# Fitting a nanobody to a KTSC domain

A leucine stands out from a helix of the KTSC domain-containing protein from Modestobacter, offering a nonpolar surface for a partner to cover. This protein is our target, and the binder is a 123-residue nanobody. Nothing here is measured: structures and binding outcomes alike are computational predictions.

Target sequence: MRRAHVQSSSVRSVGYDLDSQVLQLEFVDGGVYDYLDVPPEEALAMLESASIGRYVNTSIKPRFRCRPVRRAA

Starting nanobody: EVQLVESGGGLVQPGGSLRLSCAASGFTDRPLIMGWFRQAPGQEREFVALISTDSGATDYSDSARGRFTISRDNAKNTVYLQMNSLKPEDTGVYFCAAMGIAPGDDPYLRAYWGQGTQVTVSS

The predicted pose of the binder on its target:
Amino acid sequence: MRRAHVQSSSVRSVGYDLDSQVLQLEFVDGGVYDYLDVPPEEALAMLESASIGRYVNTSIKPRFRCRPVRRAA
Amino acid sequence: EVQLVESGGGLVQPGGSLRLSCAASGFTDRPLIMGWFRQAPGQEREFVALISTDSGATDYSDSARGRFTISRDNAKNTVYLQMNSLKPEDTGVYFCAAMGIAPGDDPYLRAYWGQGTQVTVSS
């Protein structure tokens, strides 16, 4: 999955796969996680938010299951 | 500068068809996802359809599924919404949305929106 950088103190990059509805987040500490069954309108709302990091902590992490991803080179 | 320019809105009778276009310009690369939201008077903006410009995968709201088809022309950085079997409840302003990156000193992924095009379905 291709990721692009975002402006955030806690999230380094974001990817989204519409077919599988997986939101992939790379955190600044190097951790990469897939969040499952995330609707595309949720991913857009995250990108519009005043703070991507706060949106992730308050709206993504509590609502969607996640799994770790092996860090890509 | 990033621009999303919608066209193709208008007045149509119930059961009719319209095709909306959204031309994207000014992005560093092709937007990752493009599509459509709509807003009726007195209501919140709601999801209609989105397409991945890389894979061509699509997602539709329940109200659009089976009646609307989103498609893309990557050479023109344009997405289309073919709307068939239109109903009065489809009336509203249709906004193009994109997830993409603008050039310059702001190299971050963001959500972008067009100005909207009016669709009116009335007898």
């Amino acid at each position: 999955m291709r990721r692009a950088h975002v402006q955030s103190s806690s999230v380094r990059s974001v990817g989204y796969d519409l077919d599988s509805q997986v939101l992939q987040l790379e955190f600044v500490d190097g951790g990469v996680y897939d969040y499952l069954d995330v609707p595309p309108e949720e991913a857009l709302a995250m990108l519009e938010s005043a703070s991507i990091g706060r949106y992730v902590n308050t709206s993504i992490k509590p609502r969607f299951r996640c799994r770790p991803v092996r860090r890509a080179a | 500068e990033v621009q999303l320019v919608e066209s193709g809105g208008g007045l149509v009778q119930p059961g009719g068809s319209l095709r909306l276009s959204c031309a994207a310009s000014g992005f560093t690369d092709r937007p990752l996802i493009m599509g459509w939201f709509r807003q009726a008077p007195g209501q919140e903006r709601e999801f209609v359809a989105l397409i991945s410009t890389d894979s061509g995968a699509t997602d539709y709201s329940d109200s659009a599924r089976g009646r609307f088809t989103i498609s893309r022309d990557n050479a023109k950085n344009t997405v289309y919404l073919q709307m068939n079997s239109l109903k009065p409840e489809d009336t509203g302003v249709y906004f193009c949305a994109a997830m993409g990156i603008a050039p310059g000193d702001d190299p971050y992924l963001r959500a972008y929106w067009g100005q909207g095009t009016q669709v009116t379905v009335s007898s």

Residues are numbered sequentially along each chain, not by an antibody scheme. The leucine is target L44, with target P40, E41, L47 and E48 nearby. At the start, this helical patch meets the nanobody's framework and its binding loops CDR2 and CDR3. CDR2 also reaches target L18 and D19, CDR1 touches target Y16, and CDR3 runs along the target's N-terminal segment. Every replacement below is made in the nanobody.

## Candidate 1: A111V

For the A111V variant, we'd expect binding to be stronger than the starting design's. Alanine at this CDR3 position only grazes target L44, L47 and E48, whereas valine rests against them. Its extra methyl groups probably fill space over the helix, although some contacts elsewhere shift too. A111V is carried forward in the best design so far.

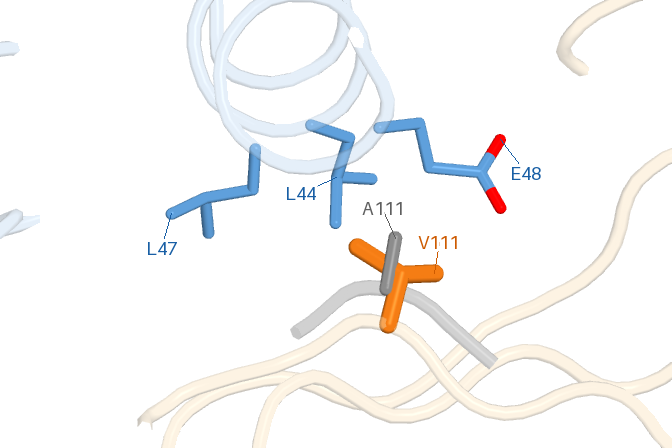
A111V beside target L44, L47 and E48, with the old side chain gray, the new one orange and target residues blue. These views use one predicted model apiece and draw its polar contacts as dashes; only those that persist from model to model count as bonds in the text.

## Candidate 2: I101W

With I101W, predicted binding goes down sharply. Isoleucine in CDR3 just brushes target A4. Tryptophan lies against both target R2 and A4, and binder M99 picks up target A43. The added contacts do not explain the loss, though the bulky ring may be awkward for the loop to accommodate. I101 stays.

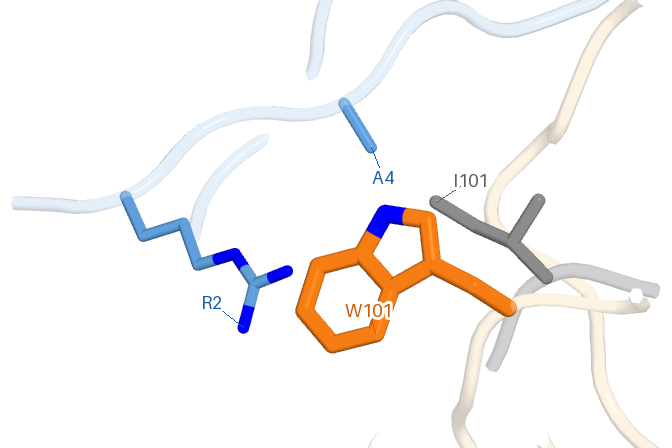
I101W with target R2 and A4.

## Candidate 3: L50H

The L50H variant's modelled engagement with the target fades. Leucine in CDR2 sits against target P40 and L44, and histidine keeps those neighbors while adding target E41. A polar ring may be a poorer cover for proline and leucine, since burying its nitrogens costs them hydrogen bonds to water. Leucine is retained.

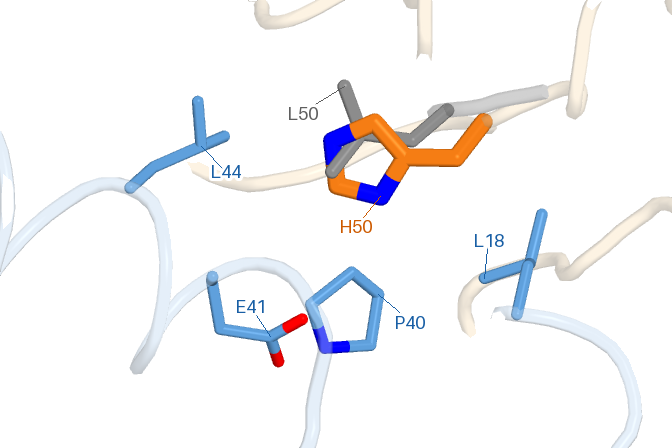
L50H among target L18, P40, E41 and L44.

## Candidate 4: M99K

Given M99K, the binder is predicted to bind the target far less readily. Methionine in CDR3 lies against target L44 and L47. The lysine variant cannot be placed reliably, so its contacts are unknown. The cost of bringing a charge onto these leucines is a plausible cause, and the replacement is dropped.

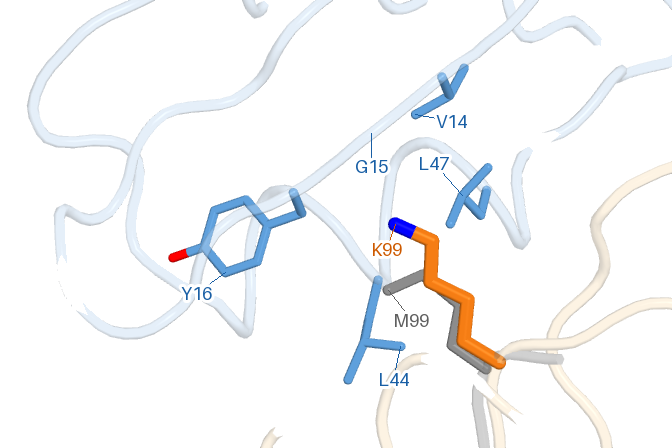
M99K with target V14, Y16, L44 and L47.

## Candidate 5: A57I

For A57I, computed binding goes down. Alanine in CDR2 already touches target L18 and D19, and isoleucine touches the same residues. The larger, branched side chain finds no new partner and may crowd this target loop. The best design so far keeps alanine.

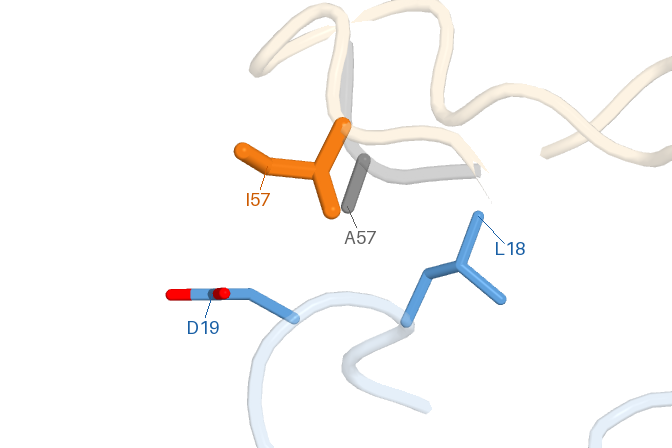
A57I next to target L18 and D19.

## Candidate 6: M99V

For the M99V variant, we'd expect binding on par with the best design so far. Valine holds on to target L44 but lacks methionine's reach to target L47. Set beside the lysine result, this suggests that nonpolar character matters more than length at this position. With no clear gain, M99 remains.

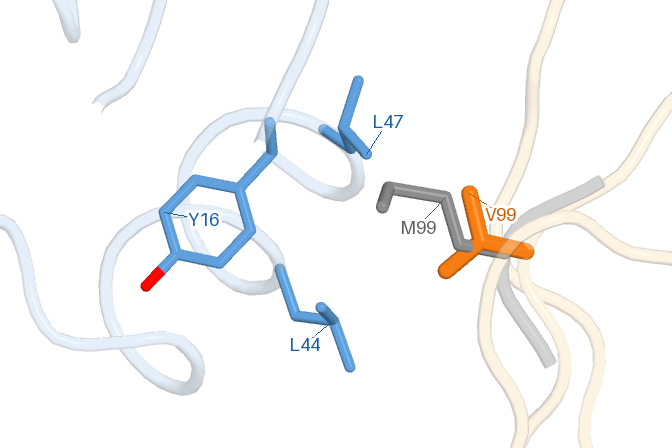
M99V with target Y16, L44 and L47.

## Candidate 7: D59I

With D59I, predicted binding stays put. Aspartate in CDR2 contacts target L18 and P40 but sits near the like charge of target E41. Isoleucine removes that repulsion and rests against target L18, Q21 and P40, while binder L50 takes over from binder A57 in touching target L18. Isoleucine's side chain cannot form hydrogen bonds, which may offset the relief. D59 is kept.

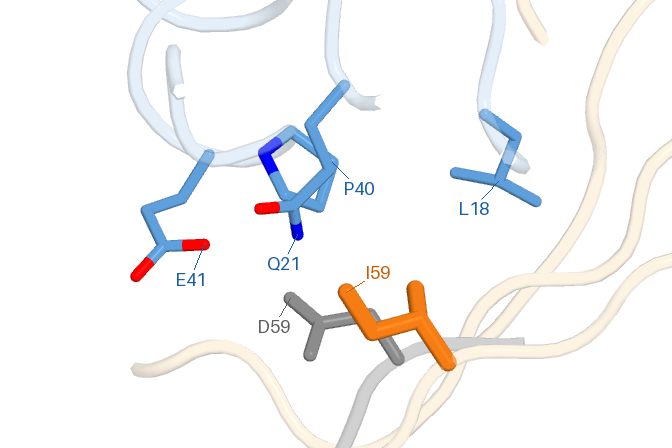
D59I among target L18, Q21, P40 and E41.

## Candidate 8: L109G

The L109G variant's engagement with the target is expected to fade badly. Leucine in CDR3 nestles against target A4 and L47 while its backbone hydrogen-bonds to that of target H5. Glycine preserves the bond but gives up the side-chain contacts, and binder S52 and A57 lose touch with target L18. An empty space and a floppier loop could both contribute. Leucine stays.

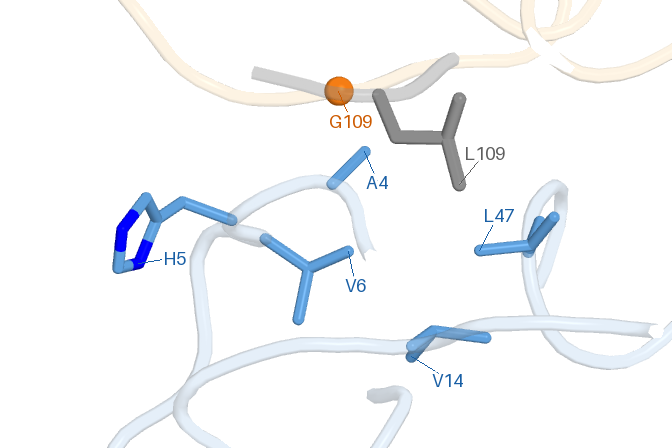
L109G with target A4, H5, V6, V14 and L47.

## Candidate 9: L32F

Carrying L32F, the binder is predicted to bind the target far more readily. Leucine in CDR1 contacts only target R2, whereas phenylalanine spans target R2 and A4. Elsewhere, binder A57 slips off target L18. The larger side chain plausibly covers the target's N-terminal segment more fully. L32F joins A111V in the best design so far.

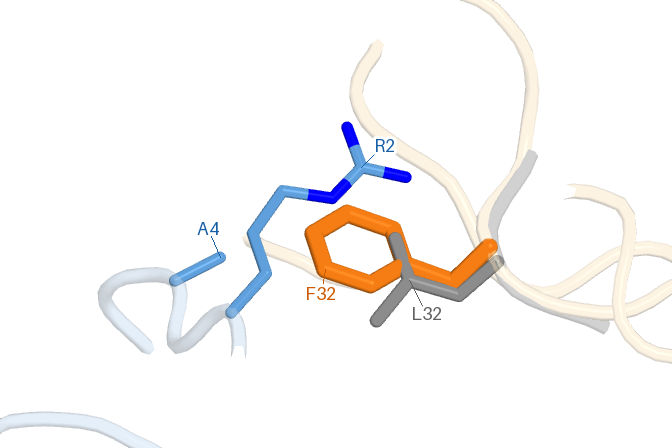
L32F beside target R2 and A4.

## Candidate 10: A57T

For A57T, modelled binding goes down. In the new background, alanine touches only target D19. Threonine adds target L18, but binder D59 loses a hydrogen bond to target Q21. Like isoleucine, threonine branches close to the backbone, and that bulk may nudge CDR2 out of position. It is not carried forward.

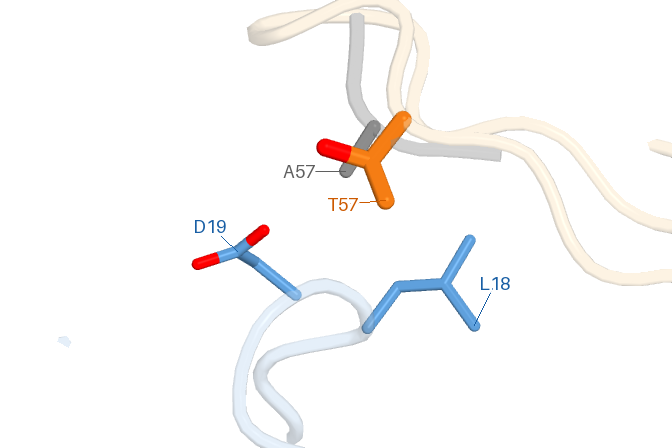
A57T next to target L18 and D19.

## Candidate 11: A57L

For the A57L variant, we'd expect much weaker binding than for the best design so far. Leucine touches target D19 just as alanine does, so the contacts alone do not explain the drop. Isoleucine, threonine and leucine are all larger than alanine and all fare worse, which points to limited room. Alanine stays.

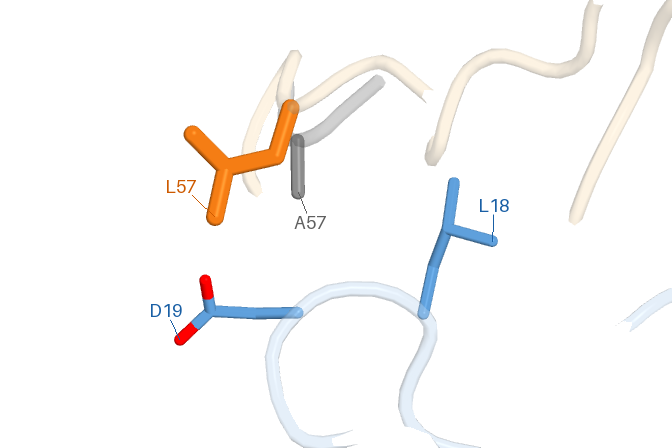
A57L next to target L18 and D19.

## Candidate 12: S52Y

With S52Y, predicted binding falls steeply. The small CDR2 serine sits against target L18. The tyrosine variant yields no trustworthy arrangement from which to read contacts, so we can only infer that its ring is too large for the space. Serine is retained.

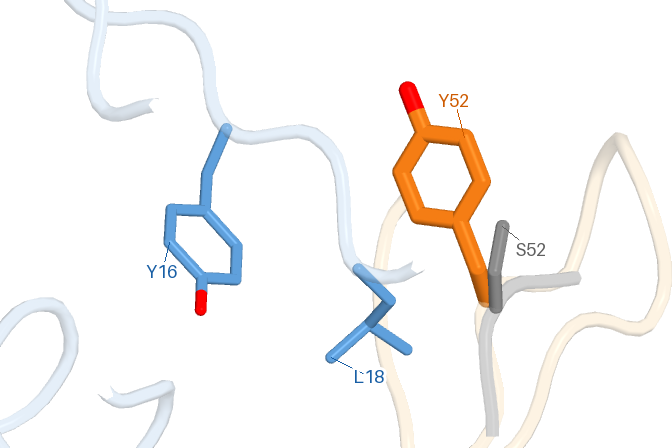
S52Y with target Y16 and L18.

## Candidate 13: I101W

The I101W variant, now built with binder F32 present, shows greatly faded engagement in the prediction. Both isoleucine and tryptophan rest on target A4. Binder R30 gains a backbone hydrogen bond with target R2, and binder F32 reaches target R3. Again the contacts leave the loss unexplained, but its recurrence suggests that tryptophan itself fits poorly. I101 remains.

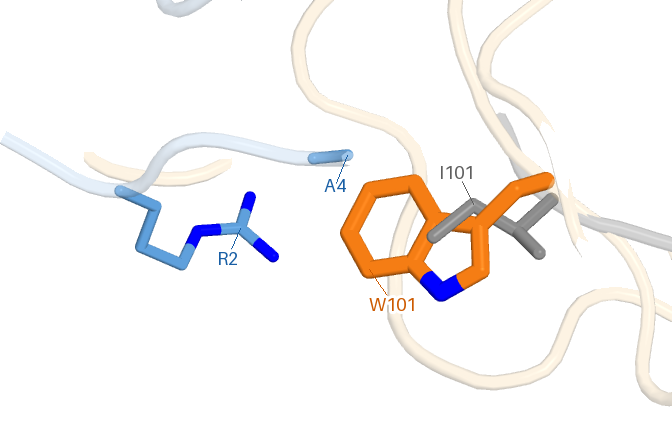
I101W beside target R2 and A4.

## Candidate 14: F32R

Given F32R, the binder is expected to bind the target about as before. Arginine keeps contact with target R2, despite their like charges, but loses target A4. Binder S55 gains a hydrogen bond to target D19, and binder I33 and A57 meet target L18. Meanwhile binder D59 lets go of target L18 and Q21, and binder I101 leaves target A4.

These shifts may cancel out. An aromatic ring is apparently not essential here, and the useful feature may be reach, which both residues have over leucine. F32 is kept.

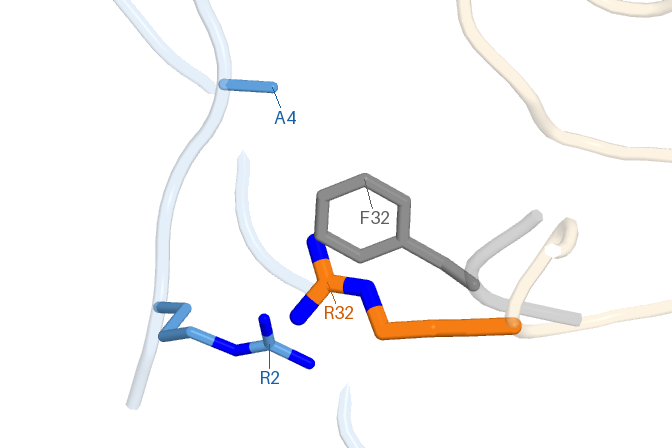
F32R beside target R2 and A4.

## Candidate 15: R30F

For R30F, computed binding goes down. Arginine and phenylalanine at this CDR1 position both only skim target R2, so direct contacts offer no explanation. The replacement may alter the loop's shape or leave a nonpolar ring exposed to water. Arginine stays.

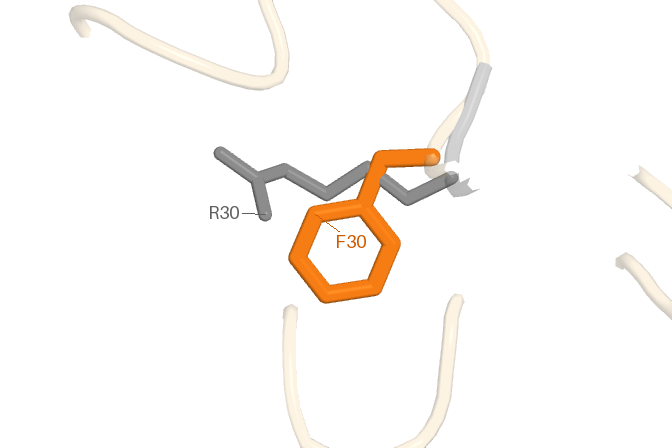
R30F, with no target residue near enough to be drawn.

## Candidate 16: V111R

For the V111R variant, we'd expect binding to be far weaker than for the best design so far. Arginine still touches target L44 and E48 and forms a salt bridge with the latter, but it loses valine's contact with target L47. Binder W113 no longer rests against target E48, and binder D59 parts from target L18 and Q21. The salt bridge probably cannot repay the cost of fitting a long, charged side chain into a largely nonpolar spot. Valine remains.

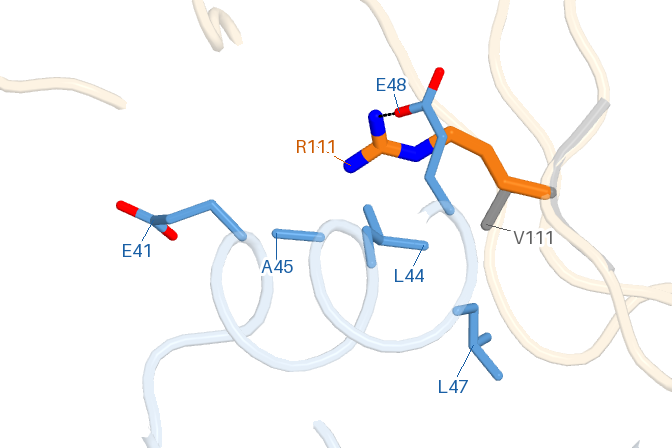
V111R with target E41, L44, A45, L47 and E48.

## The best design and what the target favors

The best design overall is candidate 9, A111V/L32F. It is predicted to bind far more strongly than the start, and its interface is modelled with confidence.

Final nanobody: EVQLVESGGGLVQPGGSLRLSCAASGFTDRPFIMGWFRQAPGQEREFVALISTDSGATDYSDSARGRFTISRDNAKNTVYLQMNSLKPEDTGVYFCAAMGIAPGDDPYLRVYWGQGTQVTVSS

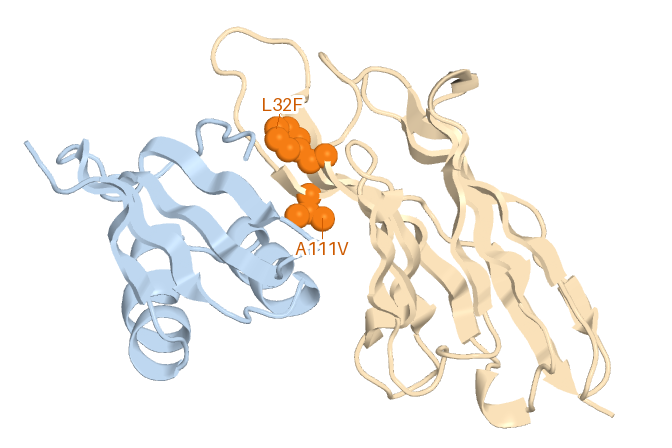
The final complex, with the target pale blue, the binder pale orange and the changed side chains F32 and V111 as orange spheres.

Over the target's helical patch, the predictions favor nonpolar side chains. Binder position 111 does best with valine, which covers target L44, L47 and E48. Position 99 accepts methionine or valine, and position 50 prefers leucine to histidine. Binder framework residues F37, F47 and W113 complete this face, although no candidate varies them.

Along the target's N-terminal segment, the predictions favor leucine at binder position 109, bridging target A4 and L47, and isoleucine over tryptophan at 101. Position 32 favors a large side chain against target R2, with phenylalanine and arginine doing about equally well. Binder Y108 lies along target H5 to Q7 and binder D54 forms a salt bridge with target R2, though their contributions are untested.

Near target L18 and D19, the predictions favor small residues: serine at binder position 52 and alanine at 57. Position 59 is more forgiving, taking aspartate or isoleucine.

The predictions argue against positive charge at binder positions 99 and 111, added bulk at 52, 57 and 101, glycine at 109 and phenylalanine at 30. An extra contact, even a salt bridge, seems to help only when the side chain's size and polarity suit its surroundings.